The target, from the plasmid replication DNA-binding protein KfrA of Betaproteobacteria: MSTYEKQPDKALTAEQRFRDAFERLKHAVPQVLPKGTPVSQNNVAKEAKCDPSALRKARYPLLVIAIQEWVEGHKSDQAPSERQNLLKQRQKKRDTRETMLDLKLQRDHAVGLIADADLRIVELSEKVADLQARLDELKPSAKVLNHSK

The starting design, an 84-residue minibinder: SAQLIRELKELKRLKQELMAFLRKLLKQIIRMLEAGGDPKVDKAKIRIVQMQLARLQKLLKEVNEMIKIAKAIEKIEEAAKNNN

Modelled complex:
């Protein structure tokens, strides 16, 4: 019974399964979800038979953006005005860009901190080596063993 | 040798402070990776900081051993001074 339910022999990547599910939902011909299911990021993942967390912007940025843009462009029942929705989208895009710039600055700062730590570790290692040499000169075995027999 | 012990204790303090700083930096880099970082670059930074921490831990063990030896030498020097 389970072998009868197998799909054709074509192997699909996870990204291609998500893209195919997106197309099915856009044209209102889903195979997994009920007809009339709205297009959304979560529903595309469900239609691809995947956990919604698998379809993440970090992993599929262009696909997630395409889904979001299509959904935003087809909001007709609840949209008060297109200008108000466009202003909200512009603020969201600006907030995202500012977040990415801040992450870049944090990463550049971290590189500098790592380099400073390397220099400090070298300095500390040199001081330890100097103090070890001074301590070795004070040890009785370095000086006395040759005399006391 | 009292001066040597003081210098070794100061190095121990500086190492502990640098280790605390590096632990905070490691947490920050991990958060940046989770927030959508470049896995190759951010994982390399994590490995570098982990190696820096390991080097400092090794140096700390060396300093602790040196302090023990310096204290033993100080006791010998004090005993010899009291005999004279």

The site runs along a helical stretch of KfrA, roughly from Met100 to Lys143, where hydrophobic residues such as Ile114, Leu124 and Leu131 lie among charged ones such as Arg107, Asp118 and Arg120. The binder lays two helices against it. Below, residues numbered 100 or higher belong to the target, and all others to the binder. Every structure and outcome here is predicted by computer, and none has been measured. Each candidate is made from the running best, which at first is the starting design.

What happens when Asp42Ser and Ile69Gly are made together? Both sit on the binder's second helix, where Asp42 forms a salt bridge with the target's Arg107 and Ile69 rests against Leu135 and Lys139. The candidate is a poorer predicted binder than the start and is set aside. It cannot be placed reliably on the target. Glycine removes a hydrophobic side chain and tends to loosen helices, while serine gives up a charge, so either could be responsible.

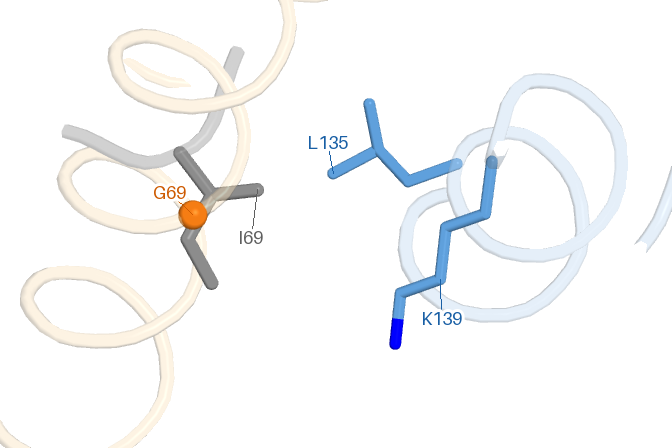
Ile69Gly beside Leu135 and Lys139, with the old side chain in gray, the new residue in orange and target residues in blue. In every panel, a dashed line is a polar contact in that particular model; the text follows the consensus of the predictions, so the two can differ.

How does Gln52Tyr fare? Gln52, midway along the second helix, hydrogen-bonds to Asp118 and the backbone of Ile114, and leans on Ile121. By the model, this candidate is far less likely to bind, and no dependable bound arrangement emerges. A rigid tyrosine ring probably cannot reproduce the hydrogen bonds of the slimmer amide.

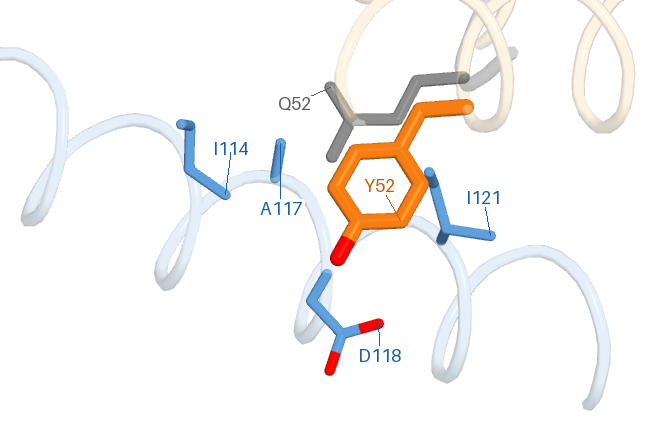
Gln52Tyr with the target's Ile114, Ala117, Asp118 and Ile121.

What do Leu8Phe and Lys45Tyr do as a pair? Leu8, on the first helix, touches Leu131, and Lys45, on the second, lies against Ile114. The modelled interaction gets stronger, and this becomes the running best. Phe8 reaches both Leu131 and Leu135, while Tyr45 covers Arg107, Val111 and Ile114. Elsewhere, Val41 meets Arg107 and Met66 shifts from Leu131 to Val128. Broader hydrophobic coverage may explain the gain, though neither mutation can be credited alone.

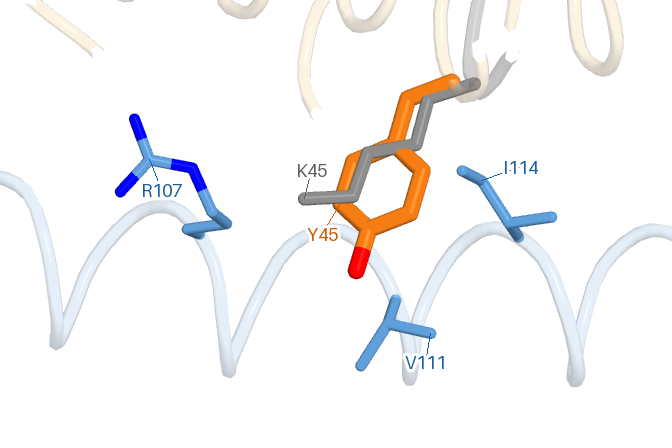
Lys45Tyr with the target's Arg107, Val111 and Ile114.

What follows from Leu22Val with Asp42Glu? Leu22, on the first helix, only grazes Ala117, and Asp42 pairs with Arg107. The combination is predicted to be very harmful, leaving the binder's placement uncertain. Valine suits helices less well than leucine, and glutamate holds its charge farther out, but the contacts do not explain so large a loss.

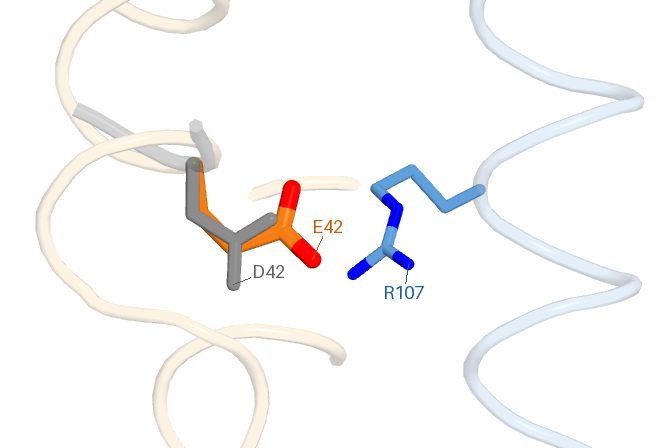
Asp42Glu beside the target's Arg107.

How does the design respond to Val41Ala and Leu56Phe? On the second helix, Val41 touches Arg107 and Leu56 sits against Ile121. The result is a much poorer predicted binder, with no trustworthy position on the target. Alanine may offer Arg107 too little surface, or phenylalanine may crowd the region around Ile121.

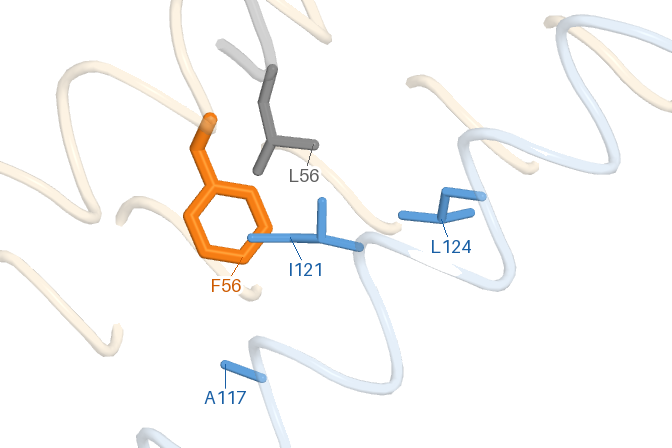
Leu56Phe with the target's Ala117, Ile121 and Leu124.

What about Val41Glu alone? It puts an acid where valine lies against Arg107. The modelled interaction gets far weaker, and the complex is too uncertain to show new contacts. An opposite charge near arginine might look attractive, but this position seems to need a nonpolar side chain, perhaps because the binder's Asp38 and Asp42 already make the area acidic.

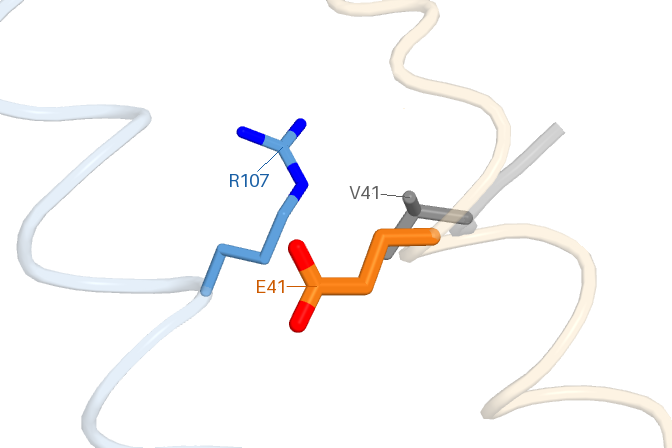
Val41Glu beside Arg107, with the variant laid onto the earlier design's pose.

What comes of Leu25Phe with Arg55Pro? Leu25, on the first helix, contacts Ala110 and Leu113, while Arg55, on the second, just brushes Ile121. The candidate is much less likely to bind, by the model, and finds no convincing fit. Proline within a helix is a natural suspect because it breaks backbone hydrogen bonding, although the larger ring at position 25 could also contribute.

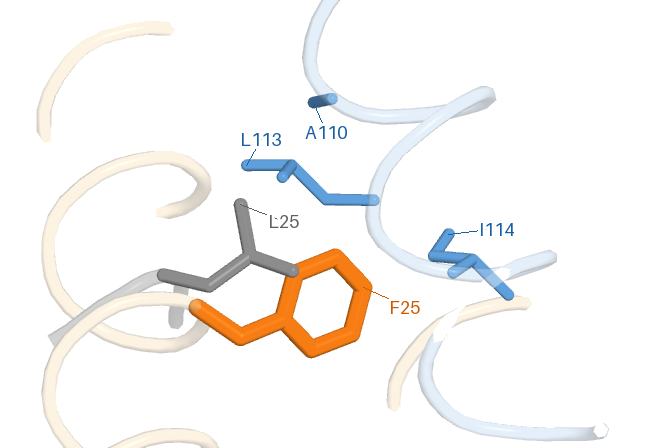
Leu25Phe with the target's Ala110, Leu113 and Ile114.

What does Tyr45Met change? The tyrosine lies across Arg107, Val111 and Ile114. The mutation is predicted to be helpful and joins Phe8 in the running best. Met45 contacts Ala110, Val111 and Ile114, and the backbone of Gly36 gains a hydrogen bond to Arg107. Flexible methionine probably fits this nonpolar patch more closely and may leave Arg107 room to reposition.

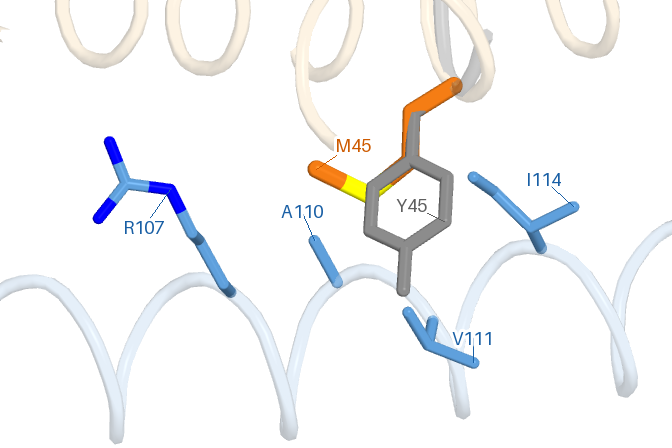
Tyr45Met with the target's Arg107, Ala110, Val111 and Ile114.

How do Leu14Glu and Lys15Leu fare together? The original residues, neighbours on the first helix, both touch Leu124. This candidate is a better predicted binder, and both mutations are carried forward. Glu14 forms salt bridges with Arg120 and Lys127, and both new residues keep contact with Leu124. On the second helix, Leu59 now meets Ser125 and Val128, and Val63 also reaches Val128. The pair plausibly works by matching an acid to two basic residues while keeping the leucine between them covered.

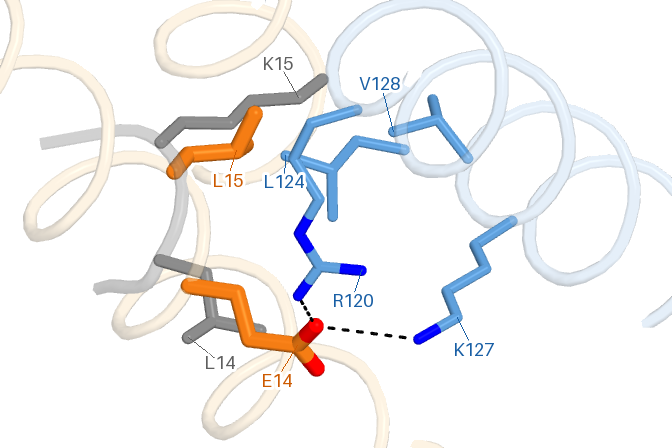
Leu14Glu and Lys15Leu with the target's Arg120, Leu124, Lys127 and Val128.

What is the effect of Leu4Trp with Arg55Tyr? In the running best, Leu4 sits early in the first helix against Arg134 and Leu135, and Arg55 touches Ile121 and hydrogen-bonds to Ser125. The modelled interaction stays about the same, so neither is kept. Trp4 contacts Leu131, Arg134 and Leu138, while Tyr55 lies against Ile121 and Ser125 and preserves the hydrogen bond. The aromatic rings appear to supply contacts of similar value to the old ones.

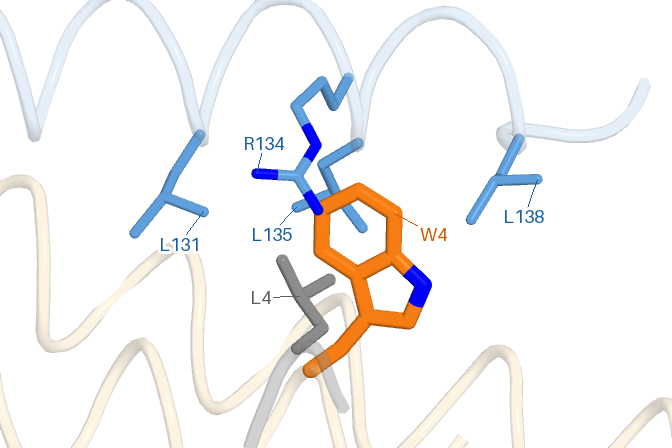
Leu4Trp with the target's Leu131, Arg134, Leu135 and Leu138.

What if Phe8Leu restores the starting residue? Phe8 spans Leu131 and Leu135. The reversal is predicted to be harmless but brings no gain, and the running best retains Phe8. Leu8 touches only Leu131, which Leu4 and Met66 now also contact, perhaps in compensation. This suggests that position 45 mattered more in the earlier pairing with Leu8Phe, although the surrounding design has since changed.

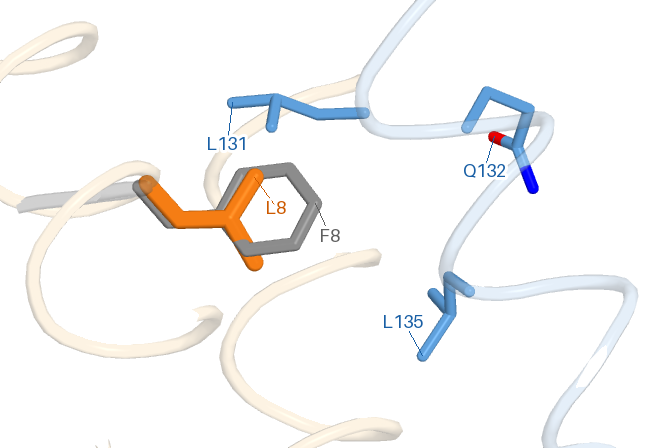
Phe8Leu with the target's Leu131, Gln132 and Leu135.

Where do Glu7Asp and Leu59Met lead? Glu7, on the first helix, touches Leu131 and pairs with Arg134, and Leu59, on the second, rests on Ser125 and Val128. By the model, the candidate is about as likely to bind as the running best, which stays. Asp7 keeps both contacts, Met59 lies against Leu124 and Ser125, and Val63 loses Val128. The salt bridge seems to tolerate a shorter acid.

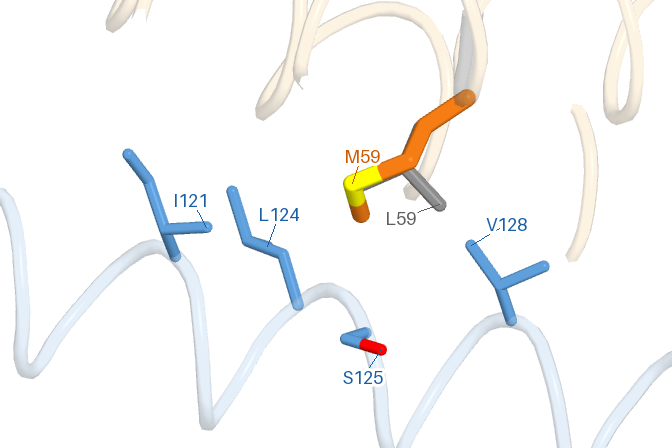
Leu59Met with Ile121, Leu124, Ser125 and Val128, the old binder laid onto the new pose.

How does Val41Met compare? Val41 meets the target at Arg107. Predicted binding is essentially unchanged, and valine remains. Met41 holds the same contact, and Met45 now touches Arg107 too. Set beside the glutamate result, this suggests that nonpolar character matters more here than exact shape.

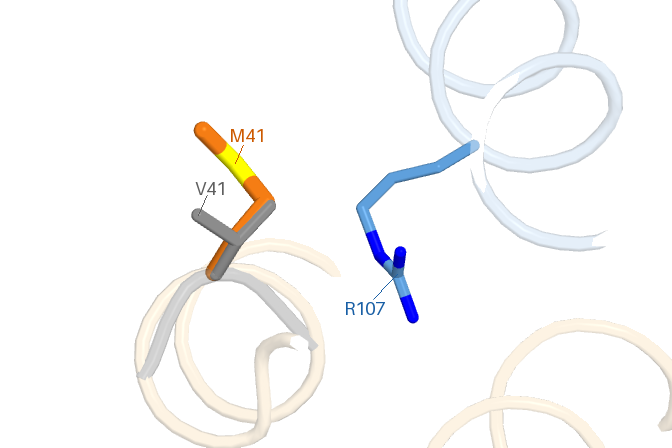
Val41Met beside Arg107, the old binder laid onto the new pose.

What happens with Ser1Ala and Leu59Phe? Ser1, at the binder's tip, makes only glancing contact with Leu138, while Leu59 covers Ser125 and Val128. The candidate is neither a better nor a poorer predicted binder and is not adopted. Each new residue keeps its predecessor's partners, though Val63 again loses Val128. Position 59 apparently accepts several large hydrophobic side chains.

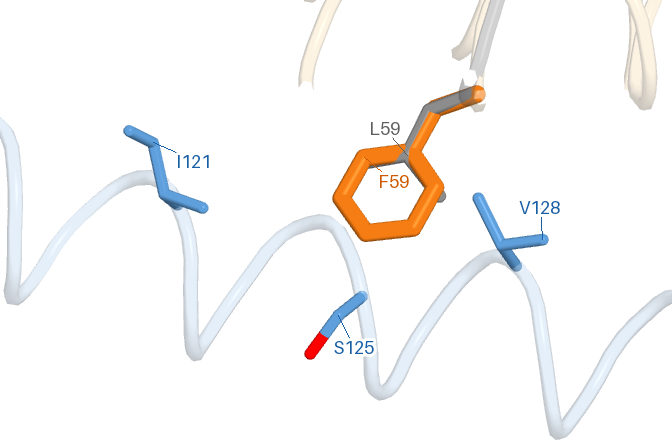
Leu59Phe with the target's Ile121, Ser125 and Val128.

What does Phe8Leu do alongside Asp42Thr? Phe8 lies on Leu131 and Leu135, and Asp42 makes its salt bridge with Arg107. The modelled interaction holds roughly level, leaving the running best in place. Leu8, Leu4 and Met66 gather on Leu131 as before. Thr42 has no consistent target contact, and Asp38 parts from Arg107. The salt bridge therefore looks dispensable in this design.

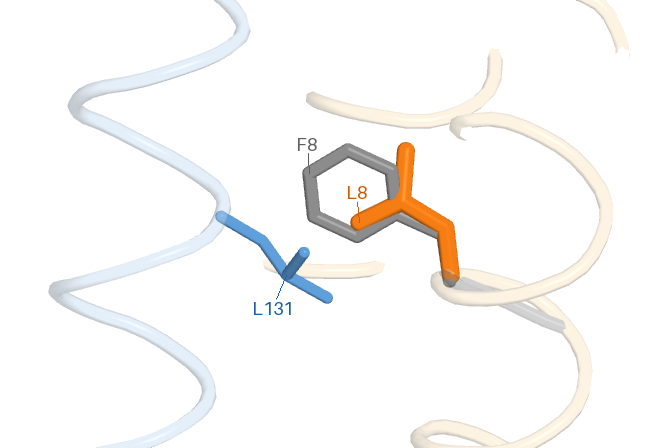
Phe8Leu beside Leu131, the old binder laid onto the new pose.

How do Val49Phe and Ile69Val turn out? On the second helix, Val49 contacts Ile114 and Ile69 contacts Leu135. The pair is predicted to be harmful and is dropped. Phe49 still meets Ile114, and Val69 touches Leu135 and Lys139. Met45 gains Arg107 and Ile48 gains Ile114, but Leu25 loses Ala110, Ala35 loses Leu103 and Asp38 loses Arg107. The bulky ring may push that end of the binder away, though its effect cannot be separated from that of Val69.

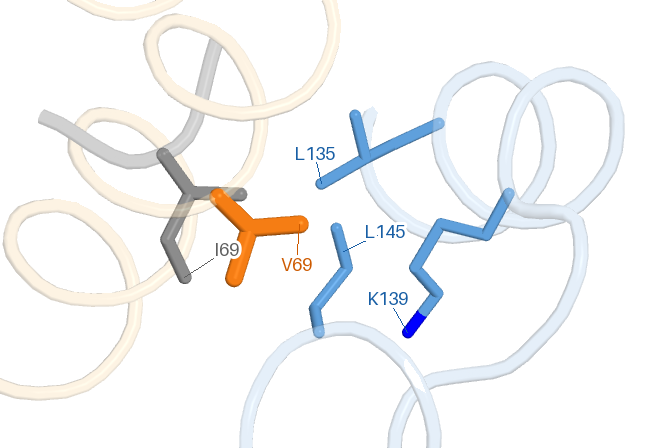
Ile69Val with the target's Leu135, Lys139 and Leu145.

What results from Asp42Gln with Ile73Asn? Asp42 pairs with Arg107, and Ile73, late in the second helix, lies against Leu138 and Lys139. By the model, binding is about equally likely, and the running best is unchanged. Gln42 only skims Arg107, which also loses Met32 and Asp38, while Asn73 touches Pro140. These contacts, near opposite ends of the site, may contribute relatively little.

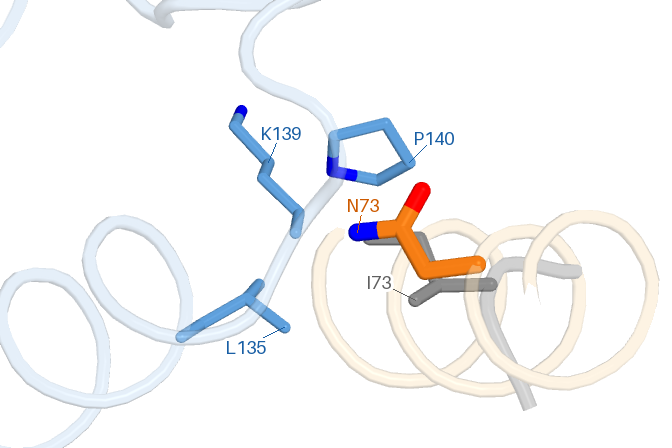
Ile73Asn with Leu135, Lys139 and Pro140, the old binder laid onto the new pose.

The best design overall carries Leu8Phe, Leu14Glu, Lys15Leu and Lys45Met. It is a far better predicted binder than the start, and its interface is modelled with confidence.

Its sequence: SAQLIREFKELKRELQELMAFLRKLLKQIIRMLEAGGDPKVDKAMIRIVQMQLARLQKLLKEVNEMIKIAKAIEKIEEAAKNNN

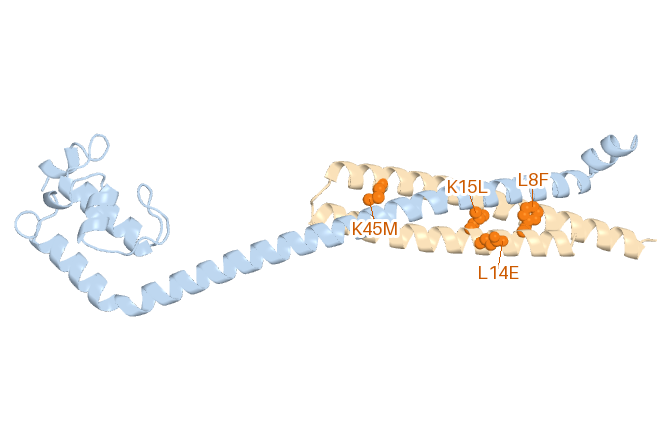
The whole final complex, with the target pale blue, the binder pale orange and the side chains that differ from the start as orange spheres.

Against this target, the predictions favor a long hydrophobic face shared between two helices. Positions 4, 8, 11, 15, 21 and 25 on the first, and 45, 49, 56, 59, 66 and 69 on the second, cover the target from Ala110 to Leu135. Methionine does best of the residues tried at 45, while leucine or phenylalanine serves at 8, and either of those or methionine at 59. They also favor well-placed polar partners: glutamine at 52 for Asp118 and the Ile114 backbone, and glutamate at 14, together with leucine at 15, for the patch around Arg120, Leu124 and Lys127. Beside Arg107, valine or methionine suits position 41, whereas the salt bridge from 42 appears optional.

The clearest things to avoid, by the model, are glutamate at 41 and tyrosine at 52. Proline or glycine within the helices, phenylalanine at 25, 49 or 56, smaller residues at 22, 41 or 69, and serine or glutamate at 42 also call for caution, though each was tried only alongside another mutation.